# Side-chain changes in a minibinder against an actinomycete anti-sigma factor

The target was an anti-sigma factor from Actinomycetes: MVMGGVMHIDEAAEAPVNIRVPADKSQVAMIRAIAETLAVLADFSLDEVADIKLAVDEAAMTIIAGASPDAELKVALTAADQKFHAIIQSWFPVDNTLVQQGFGWHVLQTLTSLVAVHEGETRRNGRLVAIELSK

The starting binder was: MREEIIELMEEVEELIKEVRDKAGDDPEVLFELEKFETYAERLFEKFFSAEDEEKKEQVLEIMKLALKQFKEFAESN

This is the structural model for those sequences.
């Protein structure tokens, strides 16, 4: 199955907390709150929690901006062993690209130790696009 | 580096004021402006709290890149 060929994204989504919601800006506040809660429970410092919140917020907004209007936003969050990890993905139409040039993108790179973009196999209607980050 | 960060903070503040005055009620510009304000504040906090000069330089360079990108956004709108 060609859609299922993006296994590297699915493997990272085995994180303890998985979220599936419409790819809409209104959902970002909830995702941010969950990431904050996970980071606090994992004993990250206040500084680190602030960075995690902004990083997840920016990554989610970036994915949503390129996603199809009807797409689902899939978020996988892990906070354990002094590591925070997130994969945020959605379905992008053929003509949309992930913006990696805005000021938010540069800031995201400062707030995290890893930022990576993953794209699935391109199909007639588009492809999956994911941002992976860790702190 | 101390005078450079102060000059950068002044430049960021001036740009924020200019863009806010120009934006009126444009929701896309206001949204991006508020993002930039939030990110700039966090970057300055990281600059002043960083314990070594290498980290301070990294944050300073990222702030410069972010400022450049926001200027380009502002000139397009």
């Amino acid at each position: 199955m060609v859609m299922g060929g993006v296994m590297h994204i699915d493997e990272a989504a085995e994180a303890p907390v998985n979220i599936r919601v419409p790819a809409d800006k209104s959902q970002v506040a909830m995702i941010r709150a969950i990431a904050e809660t996970l980071a606090v429970l994992a004993d990250f410092s206040l500084d680190e929690v602030a960075d995690i919140k902004l990083a997840v917020d920016e990554a989610a907004m970036t994915i949503i901006a390129g996603a199809s209007p009807d797409a689902e936003l899939k978020v996988a969050l892990t906070a354990a062993d002094q590591k925070f990890h997130a994969i945020i993905q959605s379905w992008f139409p053929v003509d949309n690209t992930l913006v990696q040039q805005g000021f938010g993108w540069h800031v995201l790179q400062t707030l995290t130790s890893l930022v990576a973009v993953h794209e699935g196999e391109t199909r007639r209607n588009g492809r999956l696009v994911a941002i992976e980050l860790s702190k | 580096m101390r005078e450079e960060i102060i000059e950068l903070m002044e430049e960021v503040e001036e740009l924020i004021k200019e863009v806010r005055d120009k934006a009126g009620d444009d929701p896309e510009v206001l949204f991006e402006l508020e993002k930039f304000e939030t990110y700039a504040e966090r970057l300055f906090e990281k600059f002043f709290s960083a314990e070594d000069e290498e980290k301070k330089e990294q944050v300073l360079e990222i702030m410069k890149l972010a400022l450049k990108q926001f200027k380009e956004f502002a000139e397009s709108n």

Every structure here was computed, and every verdict on binding came from a prediction rather than a measurement.

## F36->Y/R42->H/L65->F

Were the binder to take on F36->Y/R42->H/L65->F, the predicted result would be a loss of binding. In the starting design, which served as the template, binder R42 formed salt bridges with target D47 and D51, while binder F36 and L65 lay against target F103 and H106, respectively. The mutant could not be placed reliably on the target, and no single change could be blamed.

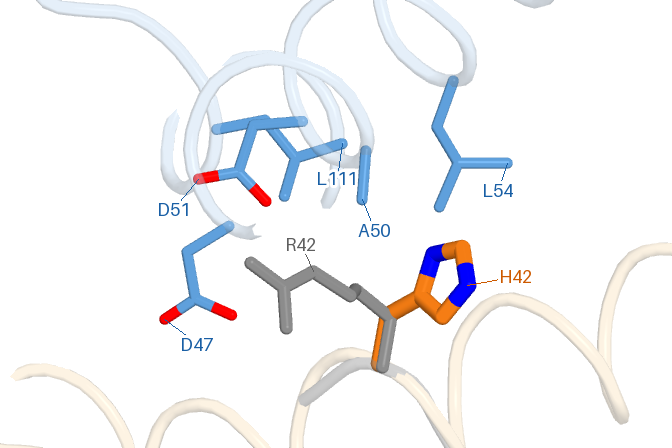
Binder R42->H laid onto the template's pose, with the old side chain gray, the new one orange, and target D47, D51 and their neighbors blue. These views use one predicted model apiece and draw its polar contacts as dashes; the text goes by what most predictions agree on, which may be fewer bonds.

## F36->Y/R42->G/F70->L

The F36->Y/R42->G/F70->L mutant's engagement with the target likely faded. Glycine removed the side chain that had paired with target D47 and D51, and it tends to weaken helices. Leucine replaced a third-helix ring that had touched target F103. No dependable structure emerged to separate these effects.

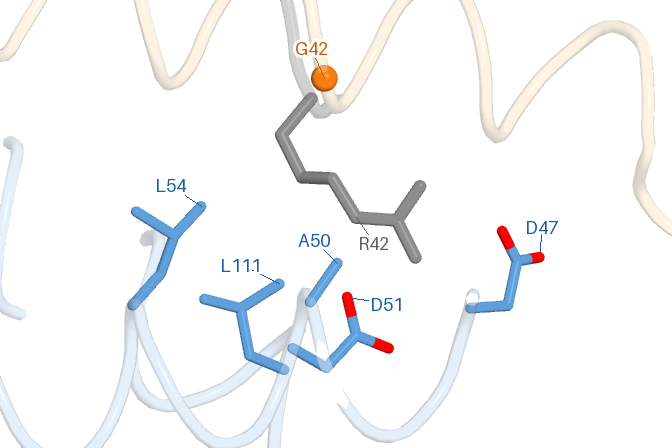
Binder R42->G laid onto the template's pose near target D47, D51 and L54.

## R42->H

With R42->H alone in place, the binder was predicted to underperform the template, and its position was uncertain. Besides its salt bridges, this second-helix arginine had hydrogen-bonded to the backbone of target D47 and rested on target L54. Histidine is shorter and mostly uncharged at neutral pH, so it probably could not serve both aspartates.

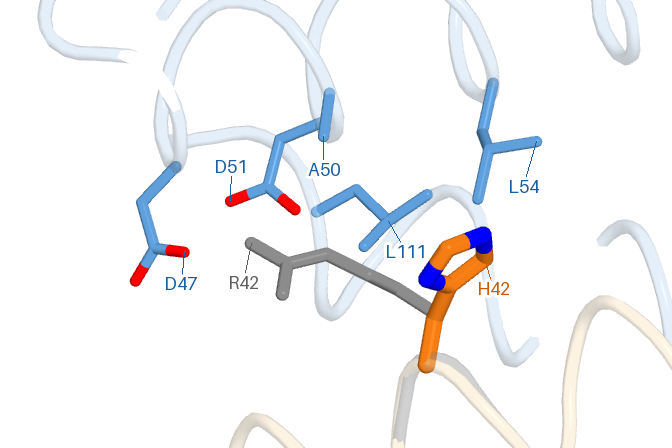
Binder R42->H laid onto the template's pose beside target D47, D51 and L54.

## F36->Y

Were the binder to take on F36->Y alone, the expected result would be improved binding. Tyrosine kept the aromatic contact with target F103, but the binder shifted. Binder F31 left target M61 for R32, L54 and D57, and binder Y39 lost both target L54 and its hydrogen bond to target E58. These contacts did not readily explain the gain. This mutant became the template.

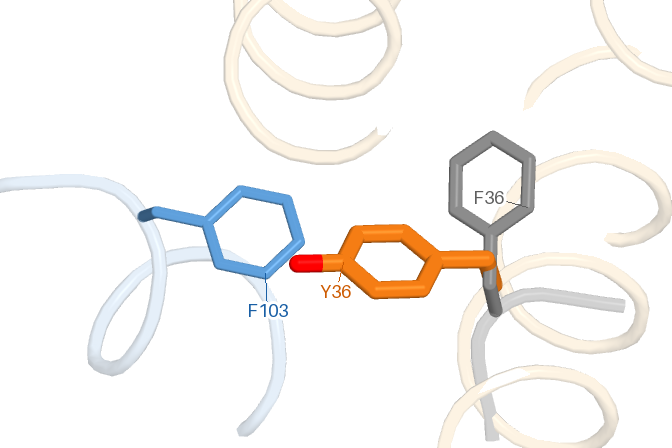
Binder F36->Y beside target F103, with the old binder laid onto the new pose.

## E28->F/K35->R/Y36->D

The E28->F/K35->R/Y36->D mutant's hold on the target likely weakened, and no trustworthy arrangement was found. Phenylalanine removed binder E28's salt bridge to target R32, while aspartate put a charge where a ring had met target F103. Either could have been costly. Arginine at least preserved the charge with which binder K35 had paired with target E58.

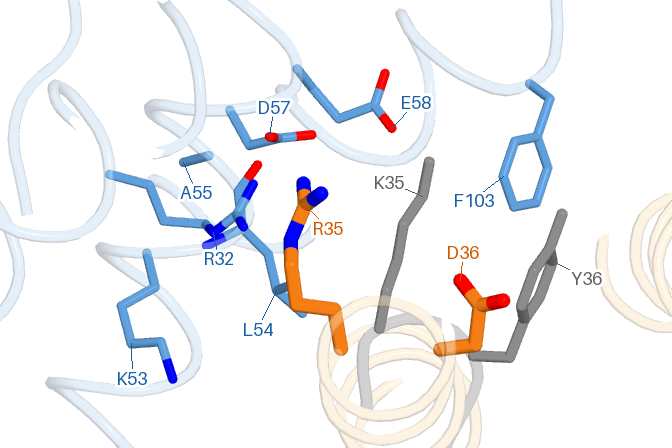
Binder K35->R/Y36->D laid onto the template's pose near target L54, E58 and F103.

## K17->R

With K17->R in place, the binder roughly matched the template in predicted binding. Neither side chain at this first-helix position made lasting contact with the target, and the charge was conserved. The template kept its lysine.

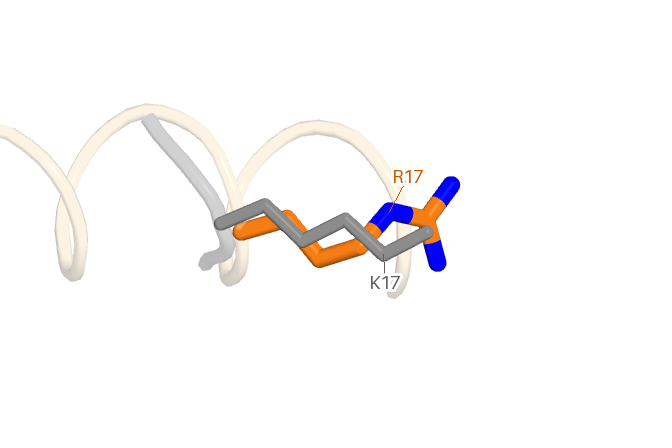
Binder K17->R, with no target residue near enough to be drawn.

## M9->E/R42->H/Q69->S

Were the binder to take on M9->E/R42->H/Q69->S, the computed result would be weaker binding. Binder M9 had lain outside the interface, Q69 had touched target F103, and R42 had engaged target D47, D51 and L111. The mutant's placement was unresolved, but histidine had already been unfavorable alone and was the natural suspect.

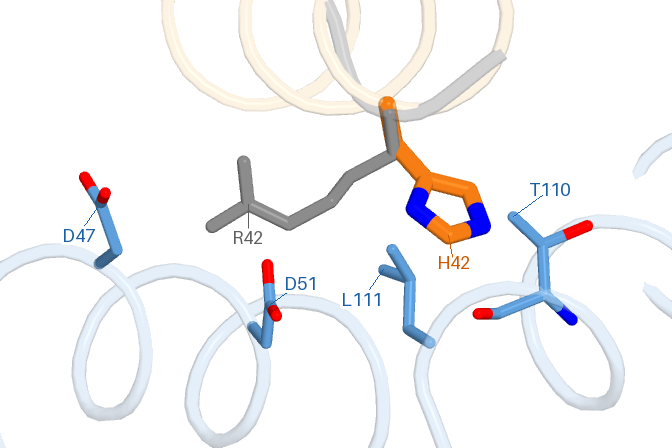
Binder R42->H laid onto the template's pose near target D47, D51 and L111.

## K35->N/I62->M/L65->H

The K35->N/I62->M/L65->H mutant's engagement with the target likely fell sharply. Asparagine could not reproduce binder K35's salt bridge to target E58. On the third helix, flexible methionine replaced an isoleucine that had met target H106, and polar histidine replaced a leucine then lacking stable target contact. Without a credible model of the complex, the cause remained open.

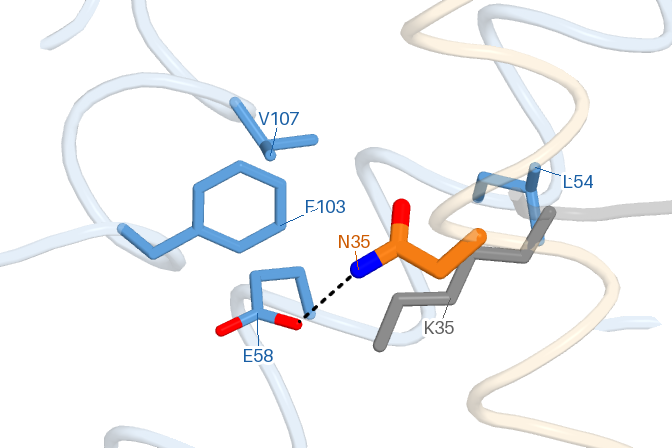
Binder K35->N near target L54, E58, F103 and V107.

## E28->R/F31->L/Y39->R

With E28->R/F31->L/Y39->R in place, the binder was predicted to fall far below the template, and its orientation was uncertain. Reversing binder E28's charge turned an attraction to target R32 into a possible repulsion. The other changes removed rings: binder F31 had lain against target R32, L54 and D57, and Y39 against target F103, H106, V107 and T110. None of the changes could be judged individually.

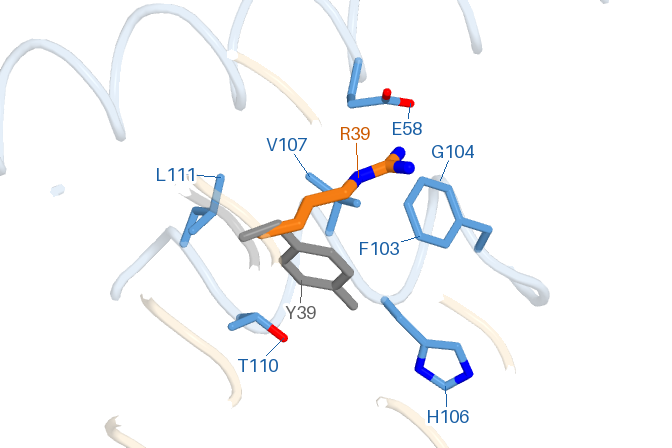
Binder Y39->R laid onto the template's pose near target E58, F103 and V107.

## T38->P/R42->H/E57->R

Were the binder to take on T38->P/R42->H/E57->R, the predicted result would be a severe loss of binding. Binder T38 had touched target L54 from the second helix, which proline would be expected to distort. Histidine again removed the arginine paired with target D51, whereas binder E57 had made no regular target contact. No reliable complex was obtained.

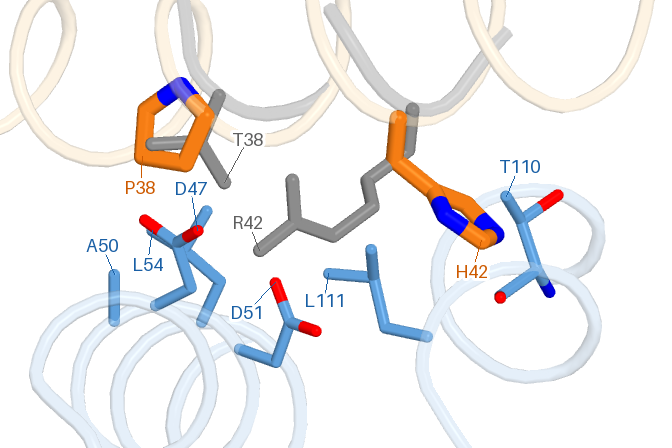
Binder T38->P/R42->H laid onto the template's pose near target D47, D51 and L54.

## A40->S/I62->V/L65->F

The A40->S/I62->V/L65->F mutant's engagement with the target likely intensified greatly. Binder F65 settled against target G102, F103 and H106, where leucine had made no lasting contact. Binder V62 kept target H106 and added F103, which binder S40 only grazed. The binder also shifted, returning F31 to target M61 and Y39 to target L54 and E58. Fuller coverage of the target's aromatic rings plausibly helped, although no change was isolated. All three entered the template.

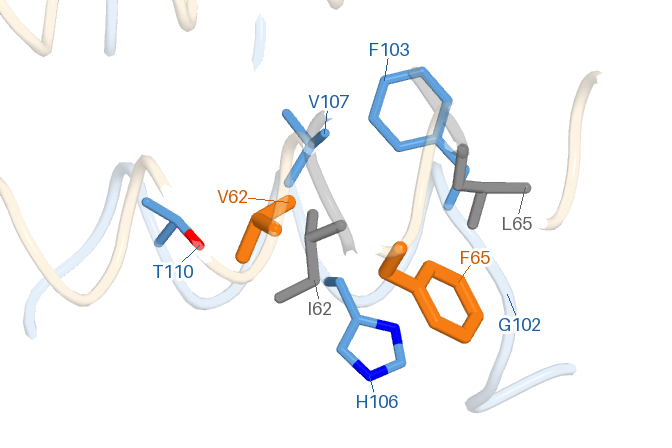
Binder I62->V/L65->F beside target G102, F103 and H106.

## R42->V

With R42->V in place, the binder was expected to underperform the template by a wide margin, and it could not be positioned with confidence. Arginine had laid its hydrocarbon stem against target A50, L54 and L111 while its charged tip paired with target D47 and D51. Valine offered only a short nonpolar branch. As with histidine, the loss suggested a need for reach and charge together.

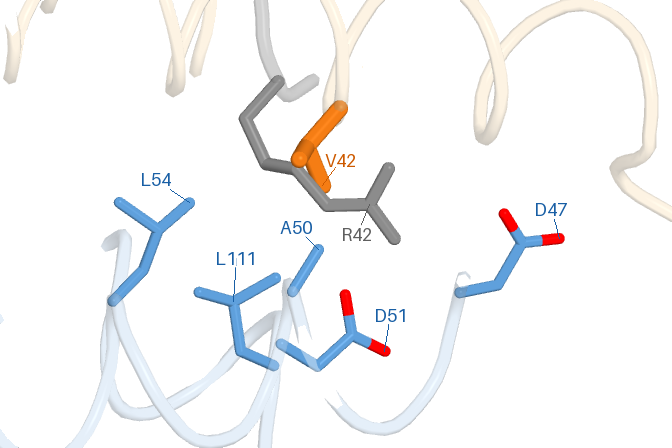
Binder R42->V among target D47, A50, D51, L54 and L111.

## Y39->R/E41->K/A50->S

Were the binder to take on Y39->R/E41->K/A50->S, the predicted result would be a large improvement in binding. Binder R39 gave up tyrosine's contact with target L54 but kept F103, G104 and V107, and it replaced the hydrogen bond to target E58 with a salt bridge. Binder K35 lost its own bridge to that glutamate, and binder M63 gained contact with target F103.

Binder K41 and S50, like their predecessors, stayed clear of the target, making R39 the likeliest contributor. Its earlier poor showing had come with other changes and another template. All three changes were carried forward.

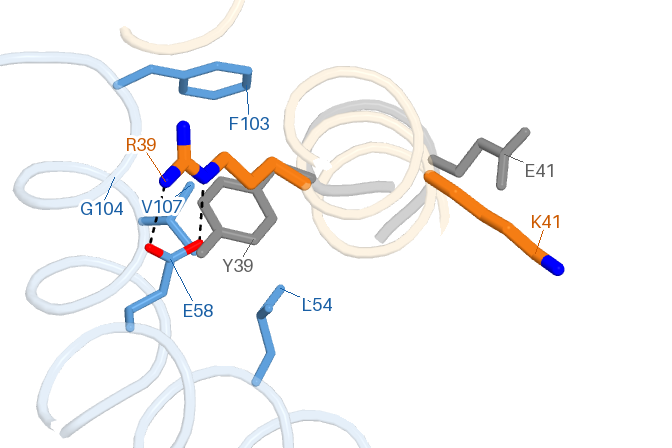
Binder Y39->R/E41->K with target E58, F103, G104 and V107.

## F31->E/K35->E/R39->F

The F31->E/K35->E/R39->F mutant's hold on the target likely collapsed, and its placement was unclear. Binder F31 had rested on target M61, while binder K35 and R39 had paired with target D57 and E58, respectively. Removing these positive charges and adding negative ones probably made the second helix repel this acidic stretch.

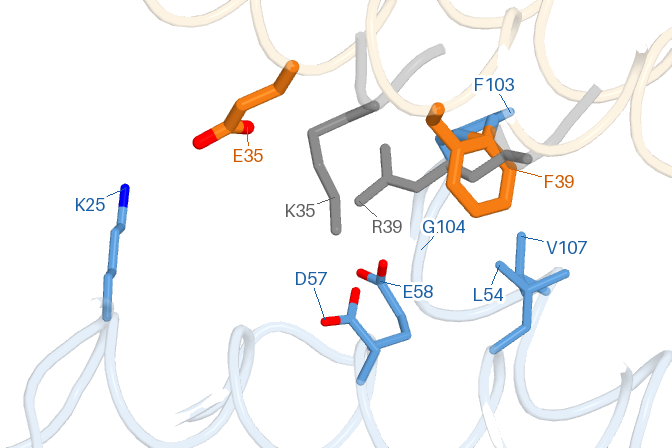
Binder K35->E/R39->F near target D57, E58 and F103.

## R39->K/L43->V/F65->T

With R39->K/L43->V/F65->T in place, the binder fell well short of the template in predicted binding. Lysine kept the charge facing target E58 but lacked arginine's broad, flat tip. Smaller side chains replaced binder L43, which had met target F103, V107 and T110, and F65, which had met target G102 and H106. With no dependable structure, lost packing was only a plausible explanation, and lysine's own effect stayed unknown.

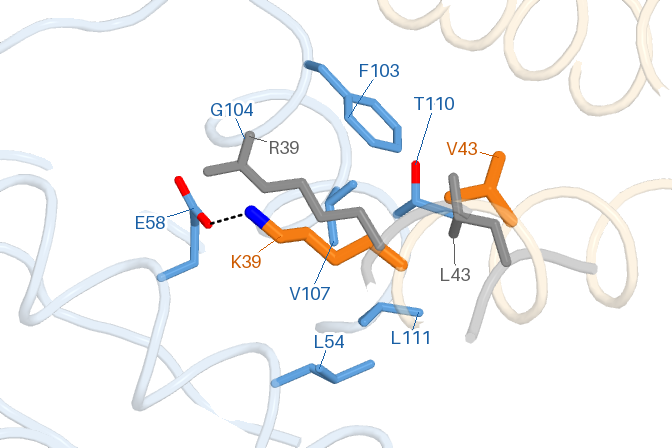
Binder R39->K/L43->V near target E58, F103, V107 and T110.

## R39->S/R42->N/S49->N

Were the binder to take on R39->S/R42->N/S49->N, the expected result would be much weaker binding. Short, neutral residues replaced the arginines that had paired with target E58, D47 and D51, and binder S49's hydrogen bond to target D47 was put at risk. The mutant found no convincing position, probably for want of those salt bridges.

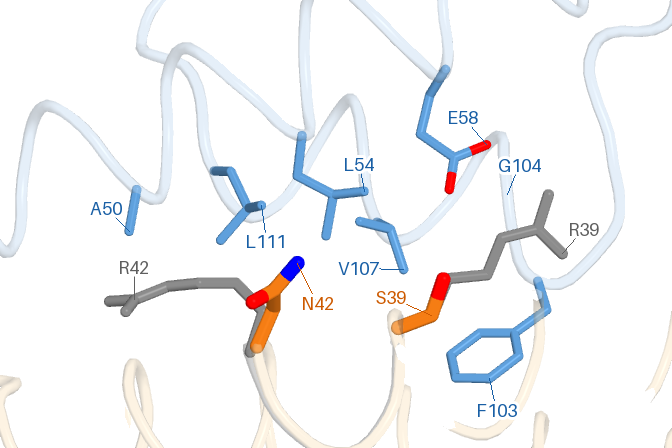
Binder R39->S/R42->N laid onto the template's pose near target L54, E58 and V107.

## L43->I/F65->Y/A66->I

The L43->I/F65->Y/A66->I mutant's engagement with the target likely faded markedly. Binder L43 and A66 had both touched target F103, and F65 had lain against target G102 and H106. Altered branching, an added hydroxyl and extra bulk might have crowded this patch, though the complex was too uncertain to show it.

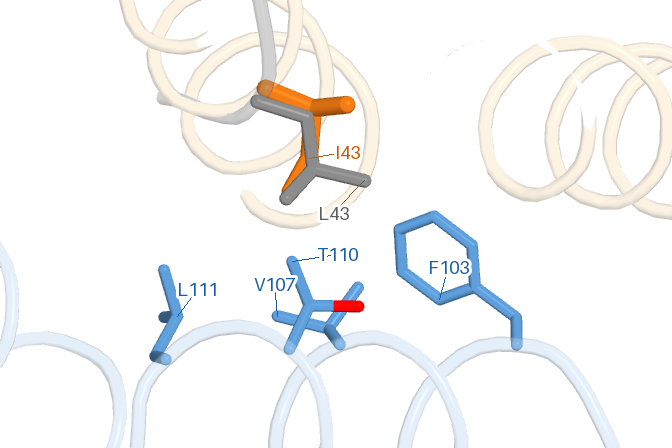
Binder L43->I beside target F103, V107, T110 and L111.

## R39->Q

With R39->Q in place, the binder was predicted to trail the template badly. Glutamine still touched target F103 and V107, but it lost G104 and offered target E58 only a hydrogen bond. Binder K35 resumed its bridge to that glutamate and binder F65 and Q69 gained contact with target F103, while binder S49 lost its hydrogen bond to target D47. These adjustments evidently did not compensate, suggesting that arginine's charge and reach mattered here.

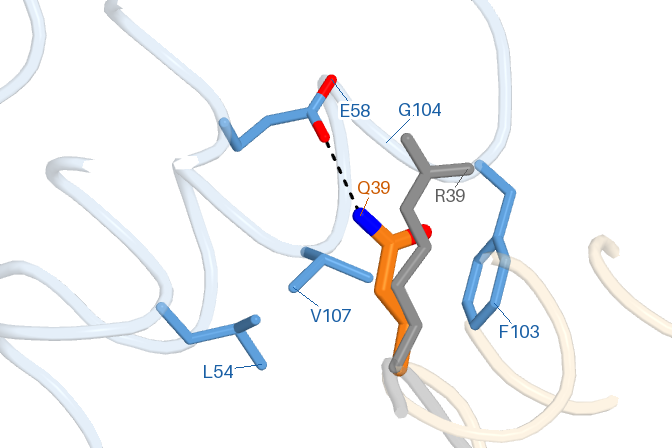
Binder R39->Q near target E58, F103, G104 and V107.

## F31->L/K35->L/A66->G

Were the binder to take on F31->L/K35->L/A66->G, the predicted result would be improved binding. Binder L31 no longer held target M61, but L35 took over that nonpolar contact at the expense of lysine's salt bridge to target D57. Binder G66 only brushed target F103, a ring that binder F65 regained and M63 lost. Glycine may have made room there, but the contacts did not identify which change helped. All three were kept.

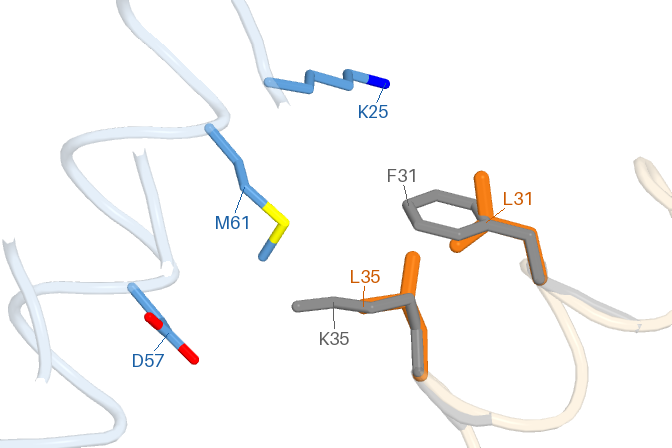
Binder F31->L/K35->L near target K25, D57 and M61.

## The resulting design

The F31->L/K35->L/A66->G mutant was the best overall, with a confidently modelled interface and far better predicted binding than the start. It also carried F36->Y, A40->S/I62->V/L65->F and Y39->R/E41->K/A50->S.

Its sequence was: MREEIIELMEEVEELIKEVRDKAGDDPEVLLELELYETRSKRLFEKFFSSEDEEKKEQVLEVMKFGLKQFKEFAESN

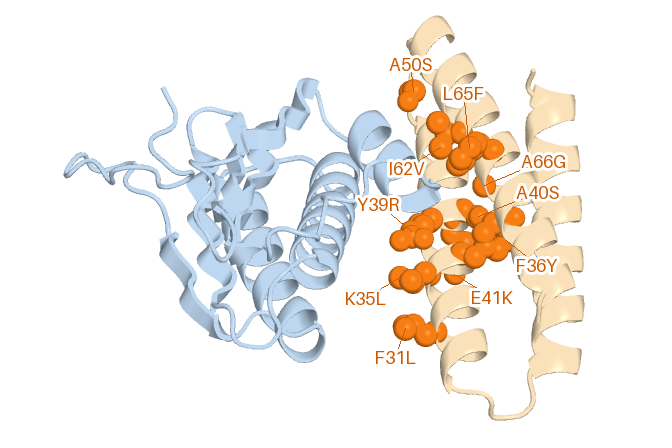
The final complex, with the target pale blue, the binder pale orange, and side chains that differed from the start as orange spheres.

## What the target wanted from a binder

The predictions favored long, positively charged side chains facing the target's acidic residues. Binder R42 paired with target D47 and D51, supported by binder K46, and binder R39 paired with target E58. Both arginines also packed against nonpolar target surface, and every single replacement tried for either lowered predicted binding.

Around target F103 and H106, the predictions favored closely fitted aromatic and aliphatic side chains: binder Y36, L43, V62 and F65, with a small residue at 66. Binder L35 covered target M61, and binder S49, K55 and Q69 added hydrogen bonds. Of these, only Y36 was tested alone.

The clearest thing to avoid was a shorter, neutral replacement for either arginine. More tentatively, since the changes came in groups, the predictions disfavored acidic residues facing target D57, E58 or F103, proline in the binder's second helix, and small polar residues or extra bulk against the target's aromatic patch.